# Binding the tail and acidic helices of glutamyl-tRNA amidotransferase

An isoleucine sits at the very tip of the target chain, a greasy side chain closing an otherwise polar tail. The target is glutamyl-tRNA amidotransferase from Alphaproteobacteria, possibly a single domain of it, and beside the tail lie helices that mix acidic and hydrophobic residues.

Target sequence: MKEKINKDLKDSMLNANKTMTMTLRLVMAAIKDREIIERGKKIDNPLDDSSIIEVLSKMVKQRVESAEIYKANGRVELAEKENEEIDIIRNYMPKQLSEEETVDAITQSIQSTNSSDIKDMGKIMSELKSNYSGQIDFSLAGKLVKEMLTEQKI

Starting binder: SVAARLMRRFLPFLRAKLARATGPPPHMHRVRLIALKHKVYFRRKLGAADERGASPEELRRIFVRYKARVVRELREEREAERRRAAA

In silico complex, binder last:
Amino acid sequence: MKEKINKDLKDSMLNANKTMTMTLRLVMAAIKDREIIERGKKIDNPLDDSSIIEVLSKMVKQRVESAEIYKANGRVELAEKENEEIDIIRNYMPKQLSEEETVDAITQSIQSTNSSDIKDMGKIMSELKSNYSGQIDFSLAGKLVKEMLTEQKI
Amino acid sequence: SVAARLMRRFLPFLRAKLARATGPPPHMHRVRLIALKHKVYFRRKLGAADERGASPEELRRIFVRYKARVVRELREEREAERRRAAA
């Protein structure tokens, strides 16, 4: 993953794609910062893809929040710049589940864990994190799990 | 509102489907989960469309679409259960 990002950074420089170059430089810097933190913990292994995805997820979250603020303040052009950077970063992340796909994943987890009430929420969320790291909006997933466990009466 | 009325109509539809379903407990659990999933799907889809100011015709199309999804998925589950019972 890191190697592909670095290759695409070099290619974006050759193609004079300024937004992609700037964004990928920030991504590489964030990965390097995380690697430095891991070395401080005496972990000598290269950063794995799961840790890189965590770095990318944080970067996306920050840009989504900024885009919402810009849009709320009528700064549509700044919000669109943030969205362009978000799109670039998401190319290196696993495909995100849609809301319907997230509901399907939750339903499958409820069935596989034989879950029946809100006490089981932790079990379901843990399974989702294990199976779909970086693919699910876990704030949304938490809301959906709560709805499905508390609204089982039909 | 139109959205609220459609939501109130969707619940009896789901209850009627659950009342007709029969089978061993694991099958009945899967049937209940299909109904619950679509209760959540429909409420969220209908609510989002209503918030956007969707026309009554669009809201009714969503209602019809999600009823059809329930019928299809329950049919698929019945077929899967027949195969499990035959093995």

The structures here are computed, so every effect on binding is a prediction rather than a measurement.

The binder has 87 residues, and every residue below numbered 99 or higher belongs to the target. The binder's helix 1 meets the terminal Ile154, helix 2 runs across the site, and helix 3 reaches Glu100. Each design is built on the running best, initially the starting binder.

## The tail and its neighbouring glutamates

Leucine in place of Ala35, alanine in place of Lys39 and phenylalanine in place of Arg69 make a poorer predicted binder. On helix 2, Ala35 grazes Ile154, while Lys39 pairs with Glu151 and hydrogen bonds to the Lys153 backbone. On helix 3, Arg69 pairs with Glu100. The variant has no reliable placement, but its nonpolar side chains cannot form those polar links, which may be the cost.

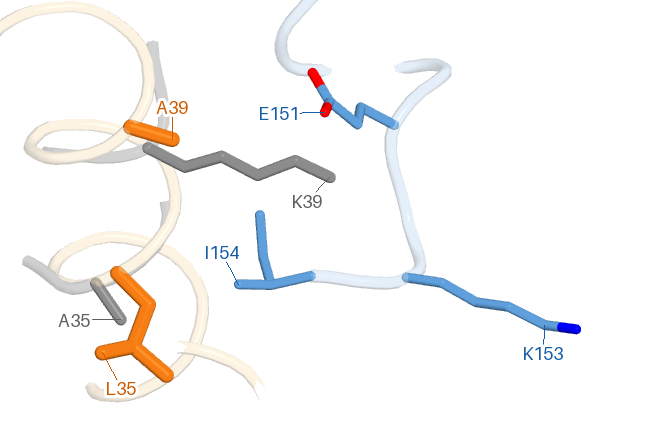
Alanine in place of Lys39 and leucine in place of Ala35 near Glu151, Lys153 and Ile154, with old side chains gray, new ones orange and target residues blue. Dashes in these pictures mark polar contacts in a single prediction; some don't hold up in repeat predictions, and the text doesn't count them.

With valine in place of Leu18, arginine in place of Lys39 and isoleucine in place of Arg43, the design is a comparable predicted binder and is not kept. Val18 still rests against Ile154, and Arg39 trades the lysine's partners for a hydrogen bond to Gln152. Arg43's salt bridges to Glu147 and Glu151 disappear, as do hydrogen bonds from Tyr41 and Tyr66 to Glu100. The contacts do not explain why these losses cost so little.

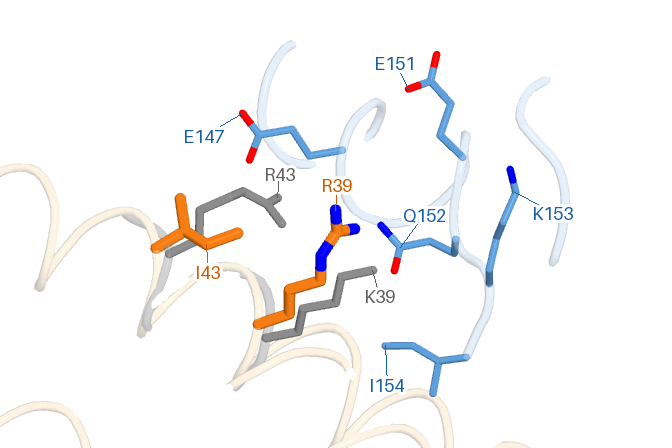
Arginine in place of Lys39 and isoleucine in place of Arg43, beside Glu147, Glu151 and Gln152.

## Along helix 2

Glutamine in place of Leu14, with asparagine in place of both Arg30 and Lys37, gives a poorer predicted binder. In the running best, Leu14 covers Ile154, Arg30 leans on Gln111, and Lys37 lies across Val103 and Thr107 while pairing with Asp104. How the variant sits is uncertain, though neutral amides seem weak substitutes for that hydrocarbon surface and charge.

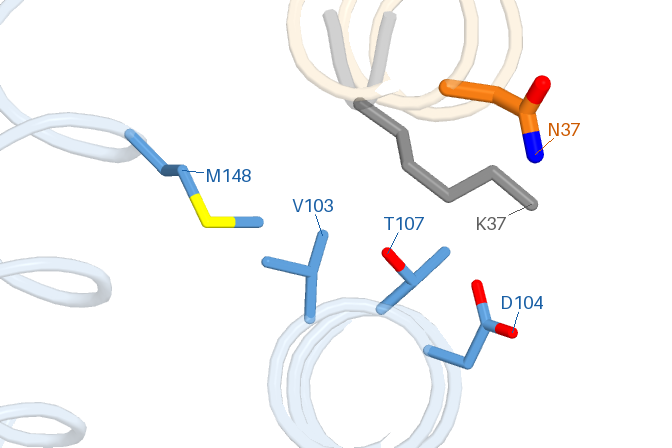
Asparagine in place of Lys37, with Val103, Asp104, Thr107 and Met148.

Lysine in place of His29, glutamine in place of Leu36 and arginine in place of Lys45 make a better predicted binder, which becomes the running best. Lys29 hydrogen bonds to Asn114, which the histidine only brushes, and Arg45 pairs with Glu100 where the lysine has no steady partner. Leu36 lies against Met148 and Gln152; glutamine keeps the Met148 contact and adds a hydrogen bond to the Glu147 backbone.

Nearby, Lys39 shifts its backbone bond from Lys153 to Gln152 and meets Ile154, Lys37 reaches Met148, and Tyr41 releases the Glu100 backbone. The new polar links plausibly help, but no single change can take the credit.

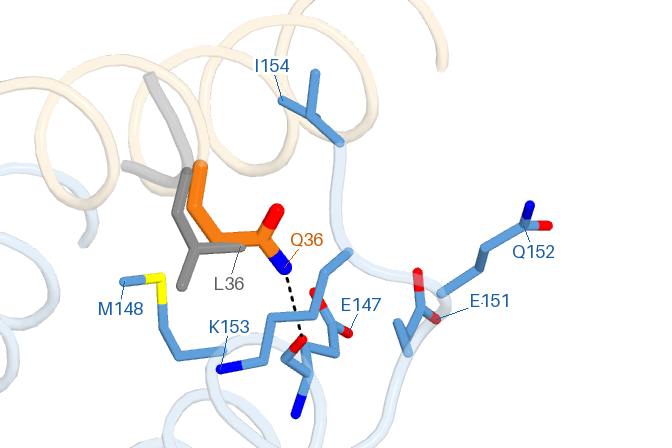
Glutamine in place of Leu36, with Glu147, Met148 and Gln152.

Next come methionine in place of Leu18, valine in place of Lys37 and histidine in place of Arg43, a far poorer predicted binder with no dependable pose. Leu18 ordinarily touches Ile154, while Lys37 pairs with Asp104 and Arg43 with Glu147 and Glu151. Valine is uncharged and histidine mostly so, and both are shorter than what they replace, so lost charge and reach may contribute.

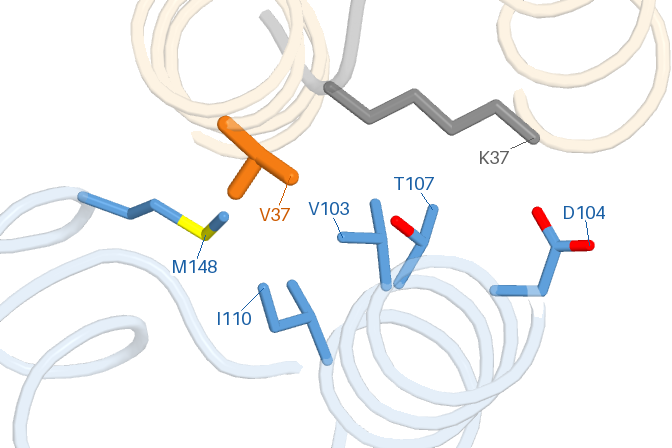
Valine in place of Lys37, near Asp104, Thr107 and Met148.

## Between Glu147 and Ile154

Asparagine in place of both Leu14 and Lys39, plus lysine in place of Arg69, yields a much poorer predicted binder. Leu14 and Lys39 flank Ile154, with the lysine also bonding to the Gln152 backbone, and Arg69 pairs with Glu100. The new contacts cannot be trusted. Since position 69 keeps its charge, I suspect the short amides beside Ile154.

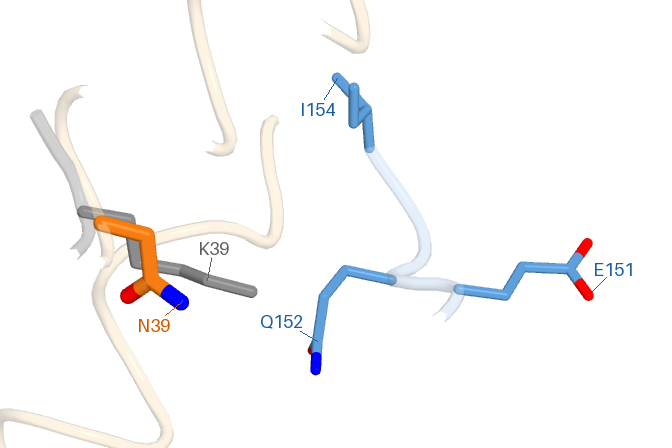
Asparagine in place of Lys39, with Glu151, Gln152 and Ile154.

Tyrosine in place of Arg43, alone, makes a far poorer predicted binder that finds no convincing position on the target. Tyrosine cannot reproduce the salt bridges to Glu147 and Glu151. Yet the earlier design with isoleucine here loses them at little cost, so the bulky ring or the different surrounding sequence may matter too.

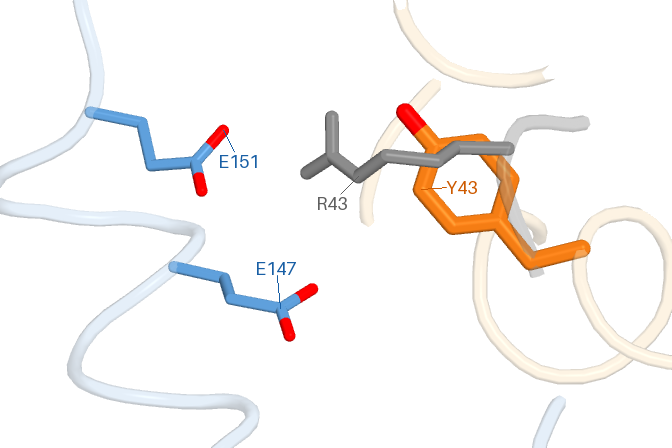
Tyrosine in place of Arg43, overlaid on the earlier design's pose beside Glu147 and Glu151.

The design with glutamate in place of Leu11, threonine in place of Leu14 and tyrosine in place of Gln36 is a much poorer predicted binder. Its geometry is unresolved. Leu11 has no steady contact to lose, but threonine offers Ile154 less hydrocarbon than Leu14, and a tyrosine ring may not fit where Gln36 meets Met148 and the Glu147 backbone.

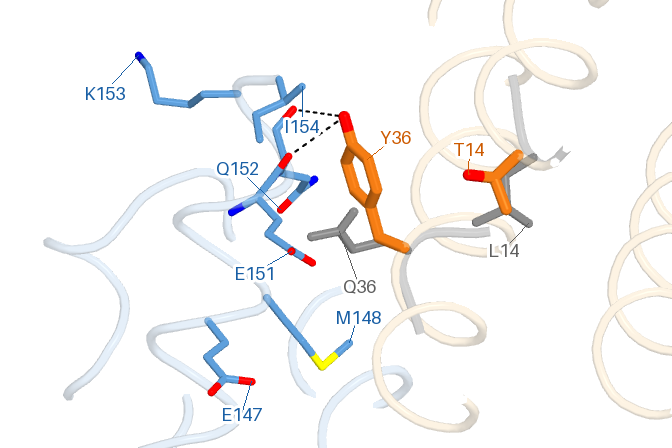
Tyrosine in place of Gln36 and threonine in place of Leu14, near Glu147, Met148 and Ile154.

## Around Glu100 and Asp104

Lysine in place of Tyr41, alone, makes a far better predicted binder and is carried forward. Either side chain extends from helix 2 over Glu100 and Val103, but the tyrosine's hydrogen bond to Asp104 becomes a salt bridge. The likely advantage is that lysine's methylene chain preserves the packing while its tip brings positive charge to an acidic patch.

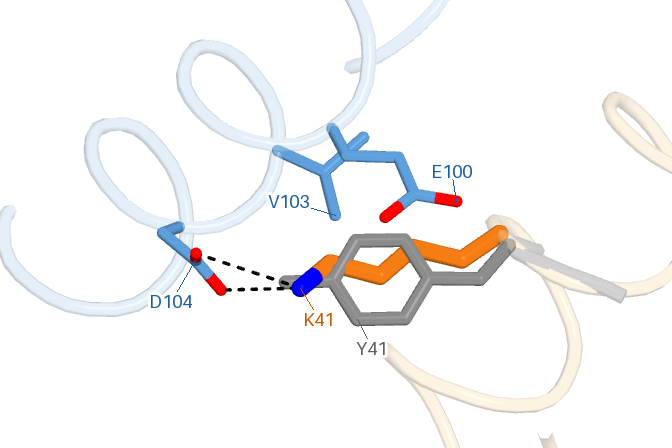
Lysine in place of Tyr41, with Glu100, Val103 and Asp104.

Isoleucine in place of Leu14, methionine in place of Arg15 and glutamine in place of Tyr66 give a far poorer predicted binder. Met15 retains the arginine's contact with Ile154, but Ile14 only skims it. On helix 3, Gln66 loses the tyrosine's packing and hydrogen bond with Glu100, and Arg69's salt bridge there goes too. The interface appears to loosen at both the tail and Glu100.

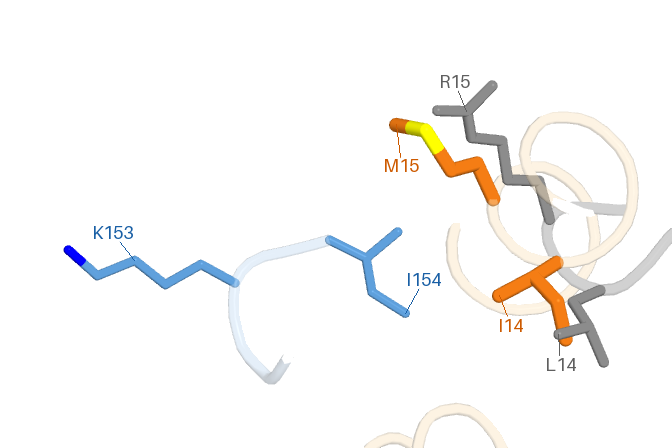
Methionine in place of Arg15 and isoleucine in place of Leu14, beside Lys153 and Ile154.

## The surface of Glu99, Leu144 and Glu147

With arginine in place of Leu11, phenylalanine in place of Val40 and asparagine in place of Arg44, the design is a much poorer predicted binder. Position 11 grazes Ile154 either way, and Phe40 keeps valine's partners, Glu147 and Met148. The clearest loss is Arg44, which lies along Glu99 and Leu144 and forms salt bridges to Glu99 and Glu147; asparagine scarcely reaches Glu99. Lys37 also leaves Met148, and Lys39 leaves Ile154. New bonds from Lys29 and Gln36 to the target backbone apparently cannot compensate.

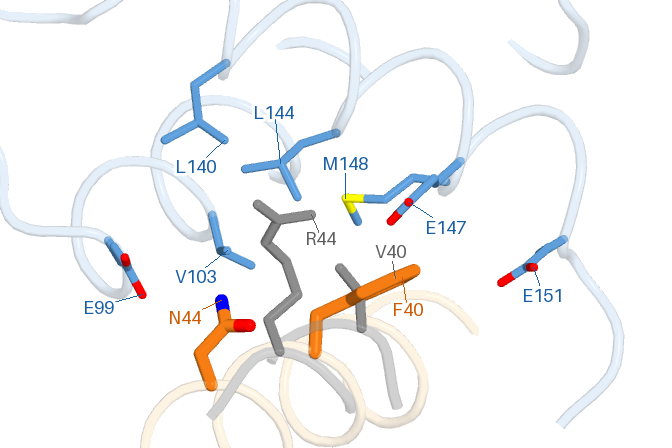
Asparagine in place of Arg44 and phenylalanine in place of Val40, with Glu99, Leu144, Glu147 and Met148.

Tyrosine in place of Val40 by itself produces a far poorer predicted binder. The ring leaves Glu147 and Met148 for Val103 and Leu144 and hydrogen bonds to Glu99. Meanwhile Arg44 loses Leu144 and its Glu147 salt bridge, and Lys37 loses Met148, although Lys29 and Lys39 gain polar contacts. Tyrosine seems to win its contacts by displacing a useful neighbour.

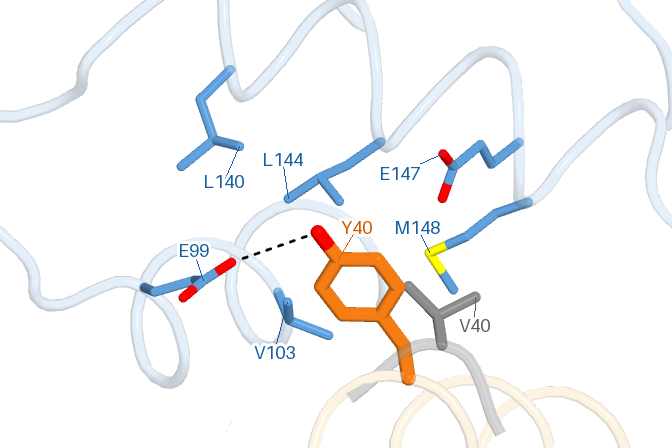
Tyrosine in place of Val40, among Glu99, Val103, Leu144, Glu147 and Met148.

Aspartate in place of Arg30, leucine in place of Ala35 and alanine in place of Arg44 make a much poorer predicted binder. Position 30 stays marginal at Gln111, and Leu35 sits more fully against Ile154. Ala44 still touches Glu99 but gives up Leu144 and the salt bridges, while Lys37 parts from Asp104 and Met148. Removing positive charge from a helix facing so many carboxylates probably outweighs the added packing.

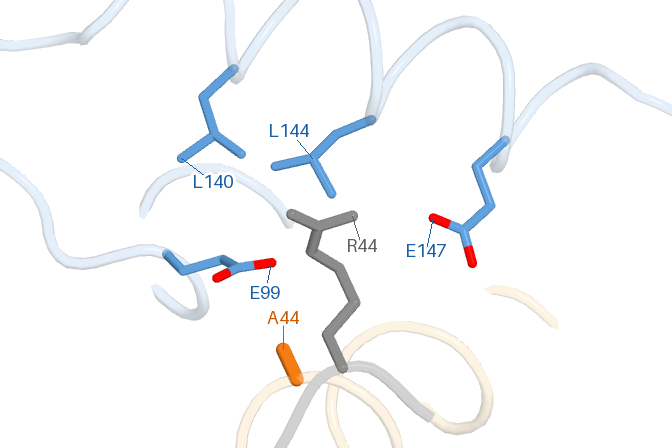
Alanine in place of Arg44, with Glu99, Leu140, Leu144 and Glu147.

Combining phenylalanine in place of Gln36, histidine in place of Arg43 and alanine in place of Arg44 gives a far poorer predicted binder. Phe36 spreads over Glu147, Met148, Gln152 and Ile154, but cannot make glutamine's backbone bonds to Glu147 and Met148. The arginines' salt bridges vanish, with His43 disengaged and Ala44 touching only Glu99, and Val40 slips off its partners. Broad ring contact does not appear to repay these losses.

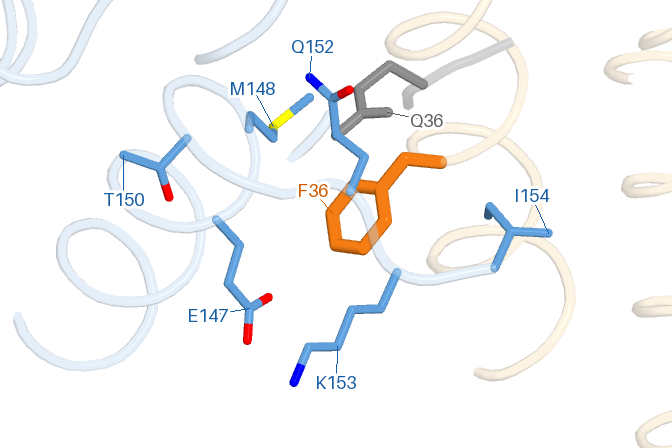
Phenylalanine in place of Gln36, near Glu147, Met148, Gln152 and Ile154.

## From the tail across the acidic face

Isoleucine in place of Leu11, leucine in place of Val31 and alanine in place of Val70 give a better predicted binder, and all are kept. Ile11, on helix 1, settles against Ile154, which the leucine only grazes. Ala35 also closes on Ile154, and Gln36 gains a bond to its backbone. Positions 31 and 70 have no steady target contact before or after, so any effect is presumably indirect. A snugger seat for the tail is plausible, though its cause is not isolated.

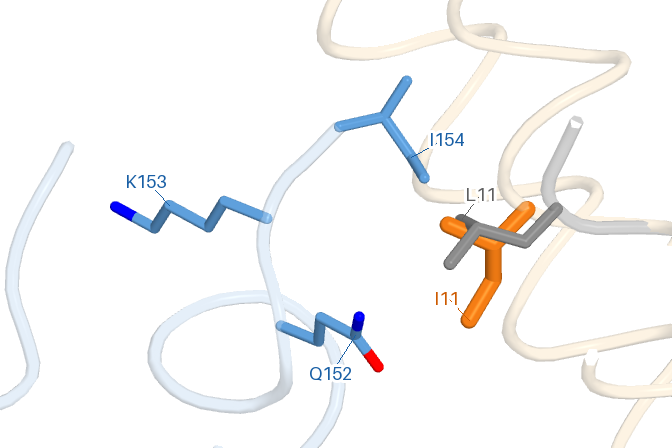
Isoleucine in place of Leu11, with Gln152, Lys153 and Ile154.

Histidine in place of Lys29, leucine in place of Lys37 and glutamate in place of Arg44 produce a far poorer predicted binder, with no trustworthy arrangement on the target. Lys29 normally bonds to Asn114, and Lys37 forms a salt bridge to Asp104 that leucine cannot. Glu44 would face Arg44's partners, Glu99 and Glu147, and probably repel them.

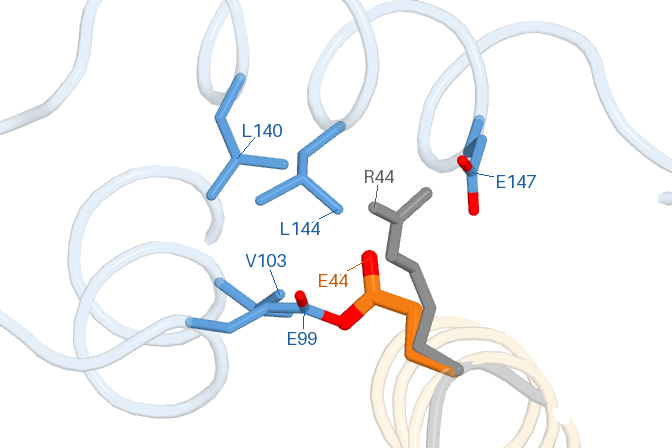
Glutamate in place of Arg44, overlaid on the earlier design's pose near Glu99, Leu144 and Glu147.

With asparagine in place of Gln36, methionine in place of Lys41 and lysine in place of Arg45, the design is a poorer predicted binder. Gln36 bonds to the backbone at Glu147, Met148, Glu151 and Ile154, whereas the shorter asparagine retains only the Met148 bond. Met41 still covers Glu100 and Val103 but loses the Asp104 salt bridge, although Lys37 now presses against that aspartate. Lys45 drops a faint contact with Glu100. Reduced reach at 36 and lost charge at 41 are both reasonable explanations.

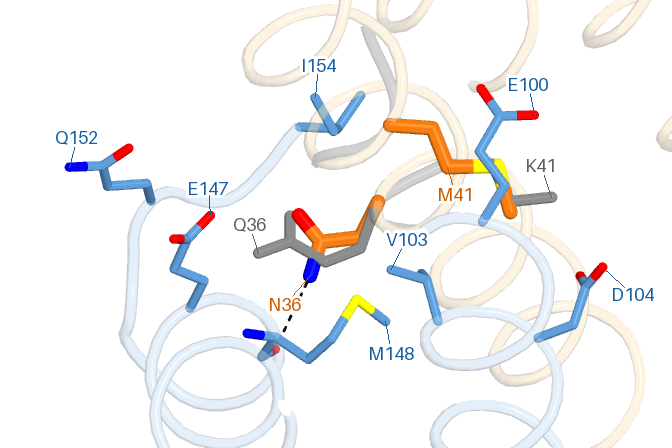
Asparagine in place of Gln36 and methionine in place of Lys41, with Glu100, Asp104, Glu147 and Met148.

## The whole interface

The overall best design differs from the start by Ile11, Lys29, Leu31, Gln36, Lys41, Arg45 and Ala70. It is a far better predicted binder, with a confidently modelled interface.

Final binder: SVAARLMRRFIPFLRAKLARATGPPPHMKRLRLIAQKHKVKFRRRLGAADERGASPEELRRIFVRYKARAVRELREEREAERRRAAA

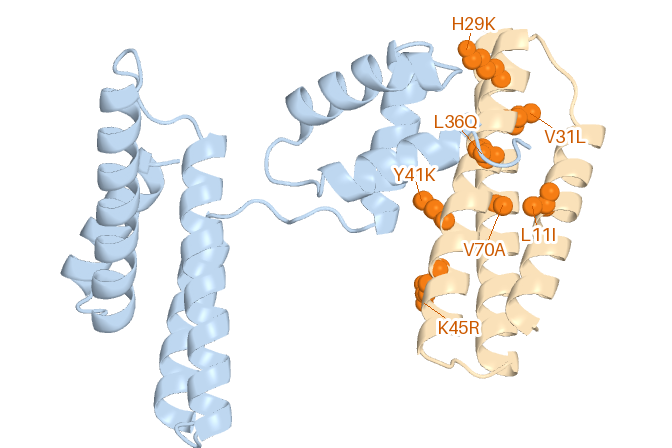
The final complex, with the target pale blue, the binder pale orange and side chains that differ from the start as orange spheres.

The predictions favor long, positively charged side chains on helix 2: Lys37 and Lys41 at the target's Asp104, Arg44 between Glu99 and Glu147, and, less clearly, Arg43 near Glu151. Lys41 is the only gain isolated by a single change. They also favor an aliphatic cradle for Ile154, built from Ile11, Leu14, Leu18 and Ala35, with Gln36 and Lys39 long enough to hydrogen bond to the nearby target backbone. Tyr66 and Arg69 hold Glu100, Lys29 reaches Asn114, and Leu33, never varied, covers Thr107, Ile110 and Gln111.

Position 40 is predicted to do best with compact valine rather than a ring, and tyrosine is disfavored at both 40 and 43. On the weaker evidence of combined changes, the predictions also argue against polar residues at 14, rings or a shorter amide at 36, and removing the positive charge at 37, 39 or 44.